The target was a bacterial NlpE C-terminal OB domain-containing protein.

Target sequence: MKQGLWLVAAITAVGCLEESSRDLDPSSSIEAAERIPTLSGGIVQGILVMGPEVRTFKPCAENTELWAVPVKSILDAYGALTSEPYQPLFVEADSEYEEASRSGPSARYPGQVRLVNLLRAEPVGEGLGCEDSLLGVAYRASGHDPFWHVRVLSDRITLATPEIPSTIFSEAPPMPIDNGWRFEGESDGPETVRLRLELIRASCVDSVSGSLYTWTASLDVGGVVRIGCAWEGALALDRDTGSTSLRTAS

Starting minibinder sequence: NMSPAEKEAVLKAMDNVLWRILHSIMRIELGDDPDSDDNQAILARLRRAFDELMAEYKELRDQ

The predicted pose of the binder on its target:
Amino acid sequence: MKQGLWLVAAITAVGCLEESSRDLDPSSSIEAAERIPTLSGGIVQGILVMGPEVRTFKPCAENTELWAVPVKSILDAYGALTSEPYQPLFVEADSEYEEASRSGPSARYPGQVRLVNLLRAEPVGEGLGCEDSLLGVAYRASGHDPFWHVRVLSDRITLATPEIPSTIFSEAPPMPIDNGWRFEGESDGPETVRLRLELIRASCVDSVSGSLYTWTASLDVGGVVRIGCAWEGALALDRDTGSTSLRTAS
Amino acid sequence: NMSPAEKEAVLKAMDNVLWRILHSIMRIELGDDPDSDDNQAILARLRRAFDELMAEYKELRDQ
Repeated sequence: MKQGLWLVAAITAVGCLEESSRDLDPSSSIEAAERIPTLSGGIVQGILVMGPEVRTFKPCAENTELWAVPVKSILDAYGALTSEPYQPLFVEADSEYEEASRSGPSARYPGQVRLVNLLRAEPVGEGLGCEDSLLGVAYRASGHDPFWHVRVLSDRITLATPEIPSTIFSEAPPMPIDNGWRFEGESDGPETVRLRLELIRASCVDSVSGSLYTWTASLDVGGVVRIGCAWEGALALDRDTGSTSLRTAS
Repeated sequence: NMSPAEKEAVLKAMDNVLWRILHSIMRIELGDDPDSDDNQAILARLRRAFDELMAEYKELRDQ
């Protein structure tokens, strides 16, 4: 019998007086405001877990689980992208941090996080999840059949495929287009390969994993066109100049 | 006379049903008009079903 899962299920307190465990009473020892994680609002990345008695969000860079308060779109994404309760889901979303309630299910946690706008959701293992560094990246894009992954950096574009794990393209200045971006580049080497990536802001569902994104991607490499989804990194592009700046939470 | 493996399988199946009921409850609570008479009637039925199944779940788990 899985004792740890049973105890985690008791934390959700969907019923009221599920047997409270001594393992489930951390709030009395860390109720002091100094122990509550000081997470700023804005964009967060983390692991969402939901079930009959569990509703937690664990931010990527932290060992602290928070009580999760998802809006409907995030609840719907969890239902669509998991097949069973308690399965982890990677979520990137706008957030609002709150102190834990002194009563109810959130009281067992050092705090709670309201997940207000879904930006990206991926089943764990179907994408980079928390290992997907946002630093130094303007956009990322990926697709399937076969798998491809592109990163748009400040001065180069990288492409990974199953056959070639990394190809670097010199990047021409990004071109703003209607509701999106066009990126172009050329590879170094004995044969020059040209890359064009067009990103359009629109809802995008990965056809294999069901993961949800906010950009569509069209990649043309050497005349071979592939379709996929894309998402933003930490570098914002100026639509007038193509210059980069650090993207901050709204 | 249920084996440990059979008990675990039944409890897992109950967890899945409980979650589906709870997910439906939350979708209505987070929806456009949760306080309408129609939605409140649906919620009352779903909450009752959840509570009844949770009681059966706990009874089986504690055997």

All structures and binding outcomes described here were computed, and none was measured.

In the first step, the binder substitution Arg27→Gln was predicted to be highly deleterious. Arg27, in helix 1, had rested against target Leu75 and formed a salt bridge with Asp76, despite the like charge of nearby Lys72. With glutamine, the binder could not be placed reliably, suggesting that the bridge outweighed the repulsion. The starting design remained the baseline.

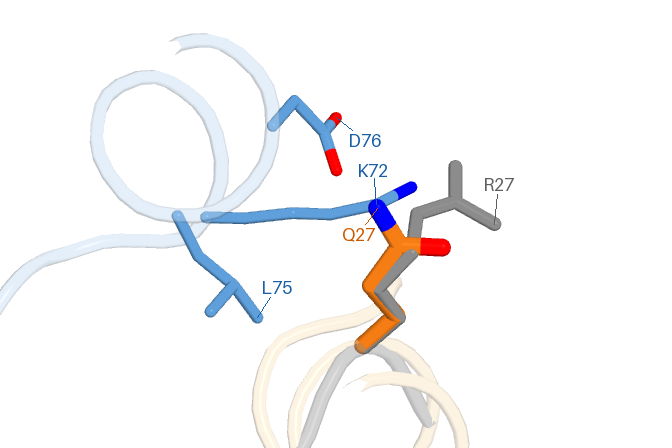
Arg27→Gln is shown with the old side chain in gray, the new one in orange, and target Lys72, Leu75 and Asp76 in blue. In every panel, a dashed line is a polar contact in that particular model; the description keeps to bonds found in a majority of the models.

Leu22→Lys, also in helix 1, gave a far better predicted binder. Leucine had touched target Val14 and the loop residue Pro52; lysine kept only Pro52, and the binder shifted. Its flexible, unbranched chain may have fitted this loop more comfortably, although the contacts alone did not explain so large a gain. This variant became the baseline.

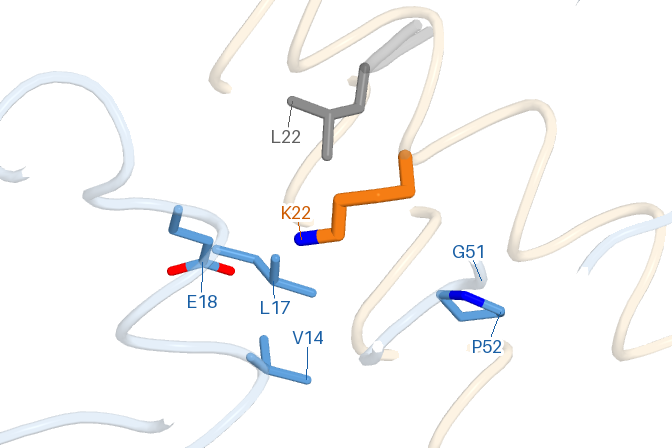
Leu22→Lys is shown near target Val14, Glu18 and Pro52.

With Lys22→Thr and Met26→Trp, the modelled interface deteriorated sharply. Thr22 still met target Pro52, and Trp26 retained methionine's partners, target Met50, Arg55 and Leu75. However, the binder moved, separating its Leu30 from target Lys72 and its Met54 from target Glu53. The bulky indole or the short, branched threonine could have been responsible, and neither was kept.

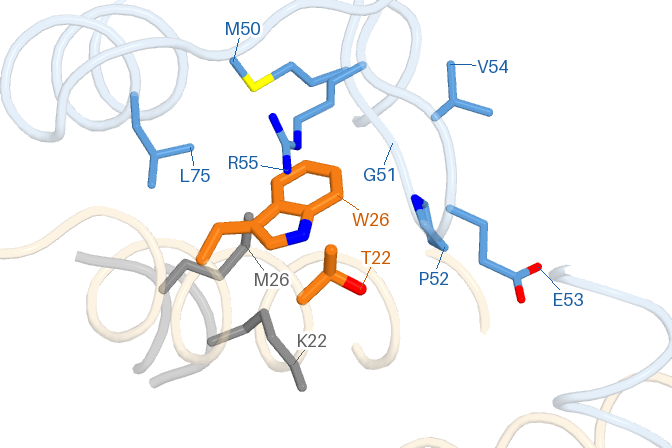
Lys22→Thr and Met26→Trp are shown with target Met50, Pro52, Arg55 and Leu75.

Met26→Phe together with Arg47→Tyr was predicted to be very harmful. Binder Arg47, in helix 2, had made no lasting target contact, whereas Met26 had lain between the target's strands and helix. No dependable binding arrangement emerged, perhaps because a rigid ring could not adapt to that space as methionine did. The two effects were not separated, and the pair was dropped.

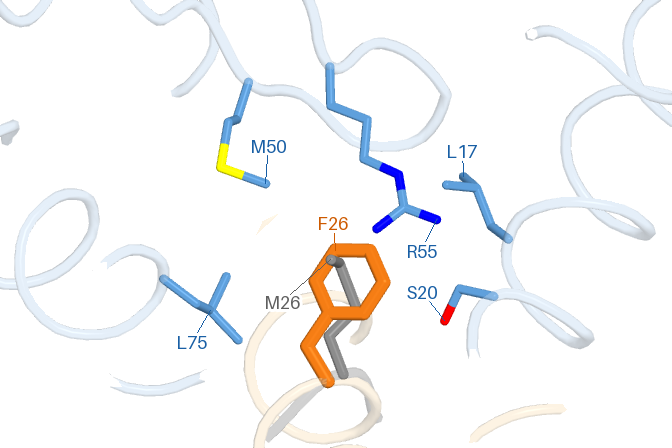
Met26→Phe is shown among target Met50, Arg55 and Leu75.

The variant carrying Trp19→Val and Arg47→His was a far poorer predicted binder. Trp19, in helix 1, had spread across target Met50, Gly51, Pro52, Tyr78 and Pro85, a surface too broad for valine to cover. That loss seemed a likelier cause of the uncertain docking than the change at non-contacting Arg47. The baseline stood.

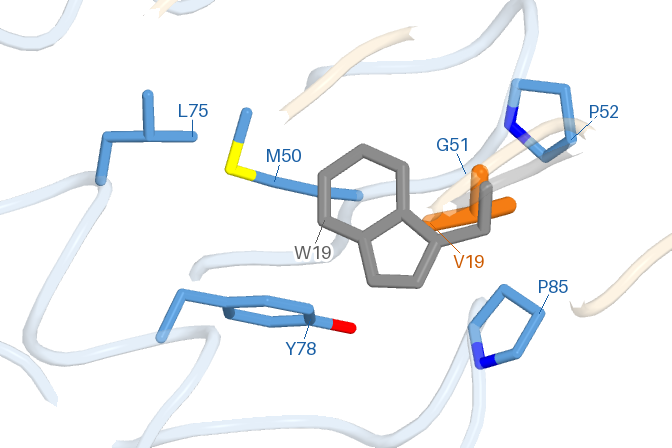
Trp19→Val is shown against target Met50, Pro52, Tyr78 and Pro85.

Next, Lys22→Leu was combined with Gly31→Asp, and the design was predicted to bind much worse. In the binder's loop, Gly31 had only grazed target Lys72, while aspartate formed a salt bridge with it. Leu22 still touched target Pro52, but binder Phe50 lost that contact as the pose shifted. The new bridge apparently could not offset the return to leucine, and both substitutions were discarded.

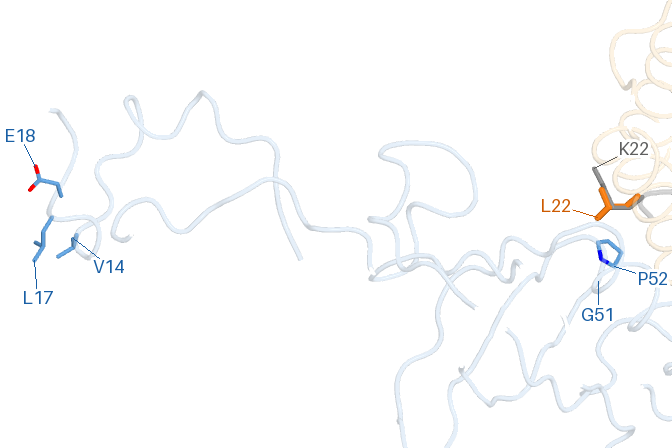
Lys22→Leu is shown near target Val14, Gly51 and Pro52.

Pairing Lys22→Leu with Leu30→Ala was predicted to be strongly deleterious. The binder shifted, though position 22 still met target Pro52 and position 30 still met target Lys72. Alanine offered less packing surface at the end of helix 1, but the leucine reversion could have accounted for the decline by itself. The baseline was unchanged.

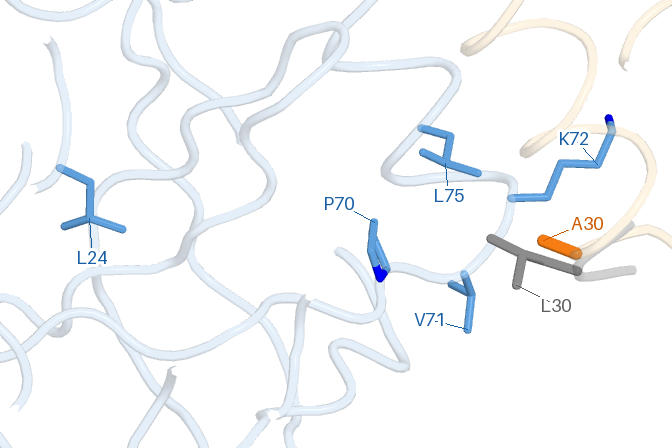
Leu30→Ala is shown beside target Val71, Lys72 and Leu75.

With Asp15→Val and Arg20→Lys, both in helix 1, the modelled interface improved. Asp15 had lain against target Tyr86 and hydrogen-bonded to it; in the adjusted pose, valine rested on target Pro52 instead. Position 20 had no persistent contact before or after. Nonpolar packing against the proline ring was thus the more plausible source of the gain, although valine was not tested alone. Both substitutions entered the baseline.

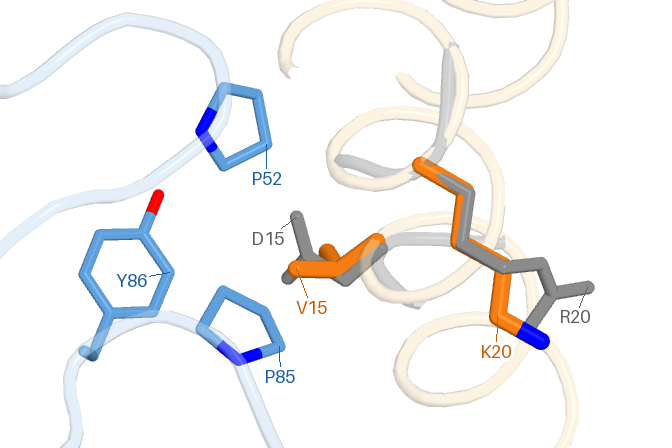
Asp15→Val and Arg20→Lys are shown with target Pro52, Pro85 and Tyr86.

Lys22→Trp on its own produced a much poorer predicted binder. Lysine had leaned on target Pro52, but the tryptophan variant found no convincing position on the target. A large, rigid ring probably did not fit beside this loop, and lysine was retained.

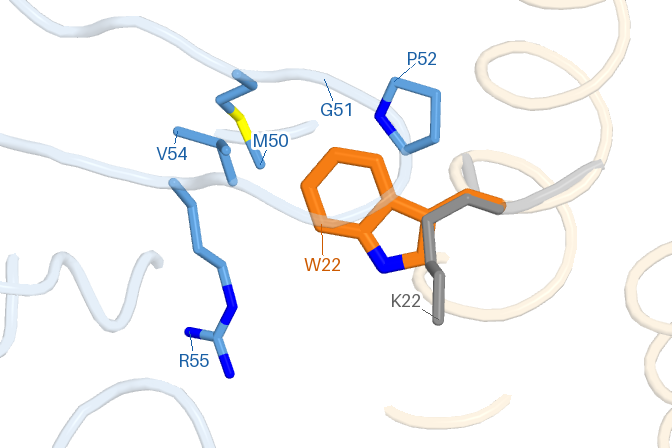
Lys22→Trp is shown near target Gly51, Pro52 and Arg55.

Lys22→Met was predicted to be roughly neutral. Methionine preserved the contact with target Pro52, although a shift cost binder His23 its hydrogen bond to the backbone of target Leu75. Because methionine is uncharged, the result suggested that a slender, flexible shape mattered more at position 22 than positive charge. The baseline kept lysine.

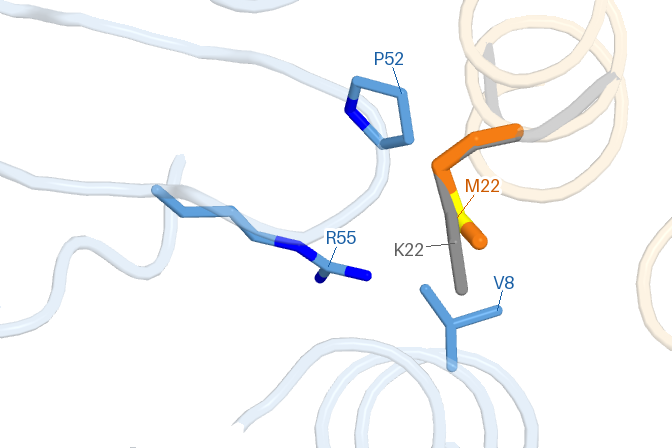
Lys22→Met is shown with target Val8, Pro52 and Arg55.

The following step, Glu8→Arg with His23→Tyr in helix 1, was predicted to be beneficial. His23 had touched target Leu75 and hydrogen-bonded to its backbone. As the binder shifted, tyrosine gave up that bond but covered both Leu75 and Gly79. Glycine leaves an open patch on a helix, which may have suited the larger ring. Neither residue at position 8 made a steady contact, but a longer-range effect of the charge reversal could not be excluded. Both substitutions were carried forward.

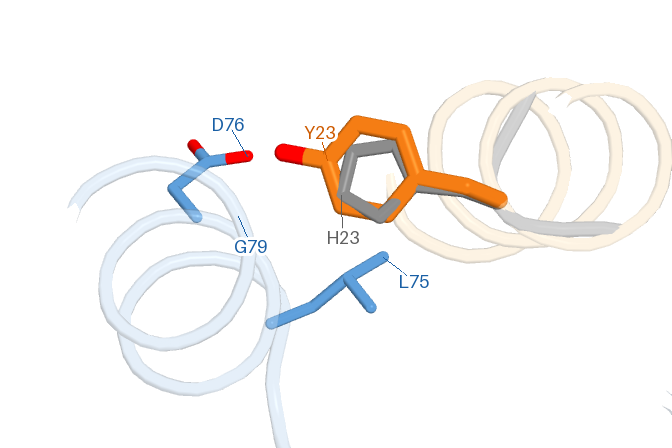
His23→Tyr is shown against target Leu75, Asp76 and Gly79.

After Tyr23→Thr and Asp51→Asn, the design was predicted to bind far worse. No reliable complex was obtained, plausibly because threonine was too short to span target Leu75 and Gly79 as tyrosine had. Binder Asp51, in helix 2, had no regular partner on the target and was the less likely cause. Neither change was adopted.

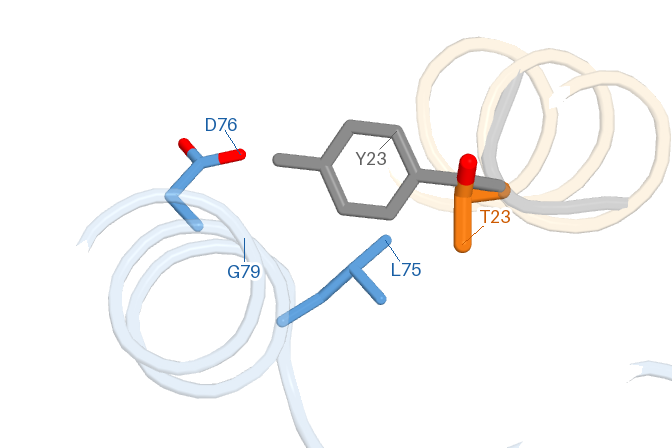
Tyr23→Thr is shown beside target Leu75, Asp76 and Gly79.

Leu18→Trp was predicted to be severely harmful. Leu18 had belonged to the helix 1 cluster around target Pro52, and with tryptophan the binder's placement became uncertain. The indole probably overcrowded this cluster, and the baseline kept leucine.

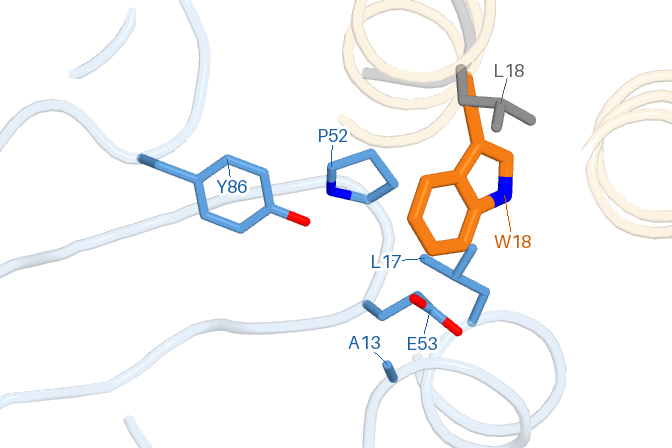
Leu18→Trp is shown near target Pro52, Glu53 and Tyr86.

The modelled interface deteriorated greatly with Lys22→Val and Met26→Ile. The binder took up a different pose, in which Val22 touched target Gly51 as well as Pro52, while Ile26 kept target Arg55 but lost Met50 and Leu75. Both new residues branch close to the backbone, so reduced reach and a weaker preference for helix may have contributed. The pair was rejected.

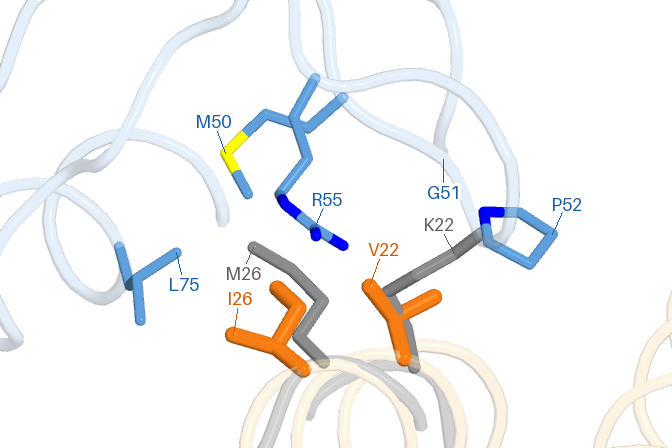
Lys22→Val and Met26→Ile are shown with target Met50, Gly51, Pro52, Arg55 and Leu75.

Leu18→Ile with Leu30→Glu made a far poorer predicted binder. Leu18 had met target Pro52, and Leu30 had lain along target Lys72 and Leu75, but the variant had no trustworthy pose. Although glutamate might have paired with Lys72, placing a charge against Leu75 could have been costly, as could the altered branching at position 18. The baseline held.

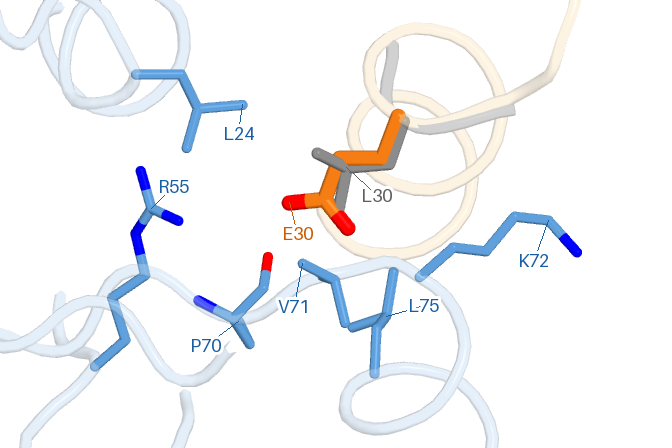
Leu30→Glu is shown among target Val71, Lys72 and Leu75.

Lys12→Ser and Leu30→Ser together were predicted to be highly deleterious. Binder Lys12, in helix 1, had formed a salt bridge with Glu84 in a target loop, while Leu30 had covered target Lys72 and Leu75. Small, polar serine was unlikely to fill either role, and the binder could no longer be docked with confidence. Which loss mattered more was unresolved, and neither substitution was kept.

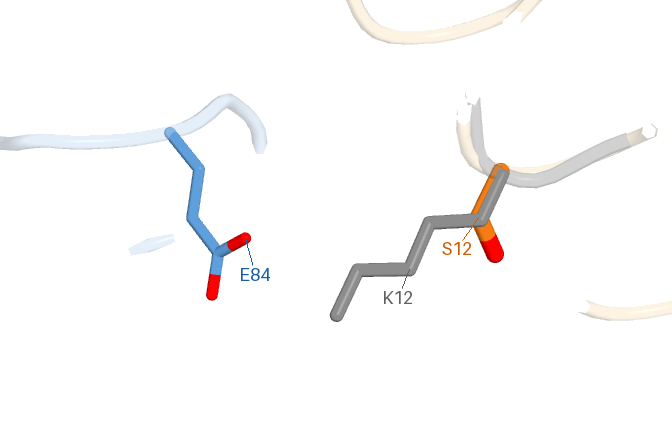
Lys12→Ser is shown with target Glu84.

The best design overall carried Glu8→Arg, Asp15→Val, Arg20→Lys, Leu22→Lys and His23→Tyr. It was predicted to bind far better than the starting design, and its interface was modelled with confidence.

Final sequence: NMSPAEKRAVLKAMVNVLWKIKYSIMRIELGDDPDSDDNQAILARLRRAFDELMAEYKELRDQ

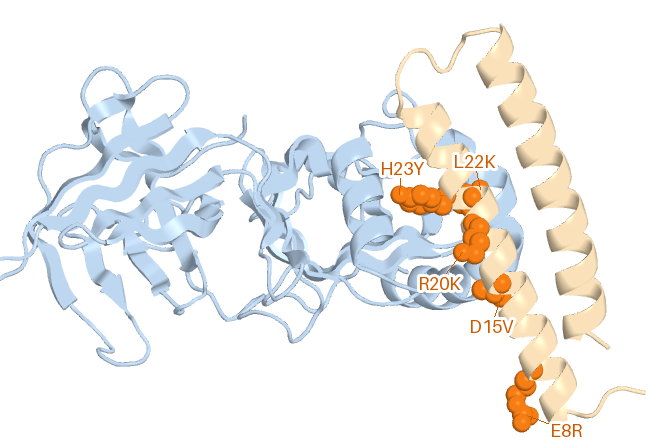
The whole final complex is shown with the target in pale blue, the binder in pale orange, and the side chains that differ from the start as orange spheres.

Taken together, the predictions favored a binder whose first helix laid a largely nonpolar face across the target's Pro52 loop and Leu75 helix. Around target Pro52, they favored modest aliphatic residues at binder positions 15 and 18, a broad tryptophan at 19, and a flexible, unbranched lysine or methionine at 22. From helix 2, binder Phe50 and Met54 added packing against target Pro52 and Glu53, respectively. Around target Leu75, the preferred binder residues were aromatic Tyr23, pliable Met26 and hydrophobic Leu30. Salt bridges from binder Lys12 to target Glu84 and from binder Arg27 to target Asp76 flanked this face.

The clearest changes to avoid, on these predictions, were tryptophan at binder position 18 or 22, leucine at 22, and neutral glutamine in place of Arg27. Paired substitutions also argued, less directly, against small residues at 12, 19 and 23, rings or branching at 26, and small or charged residues at 30.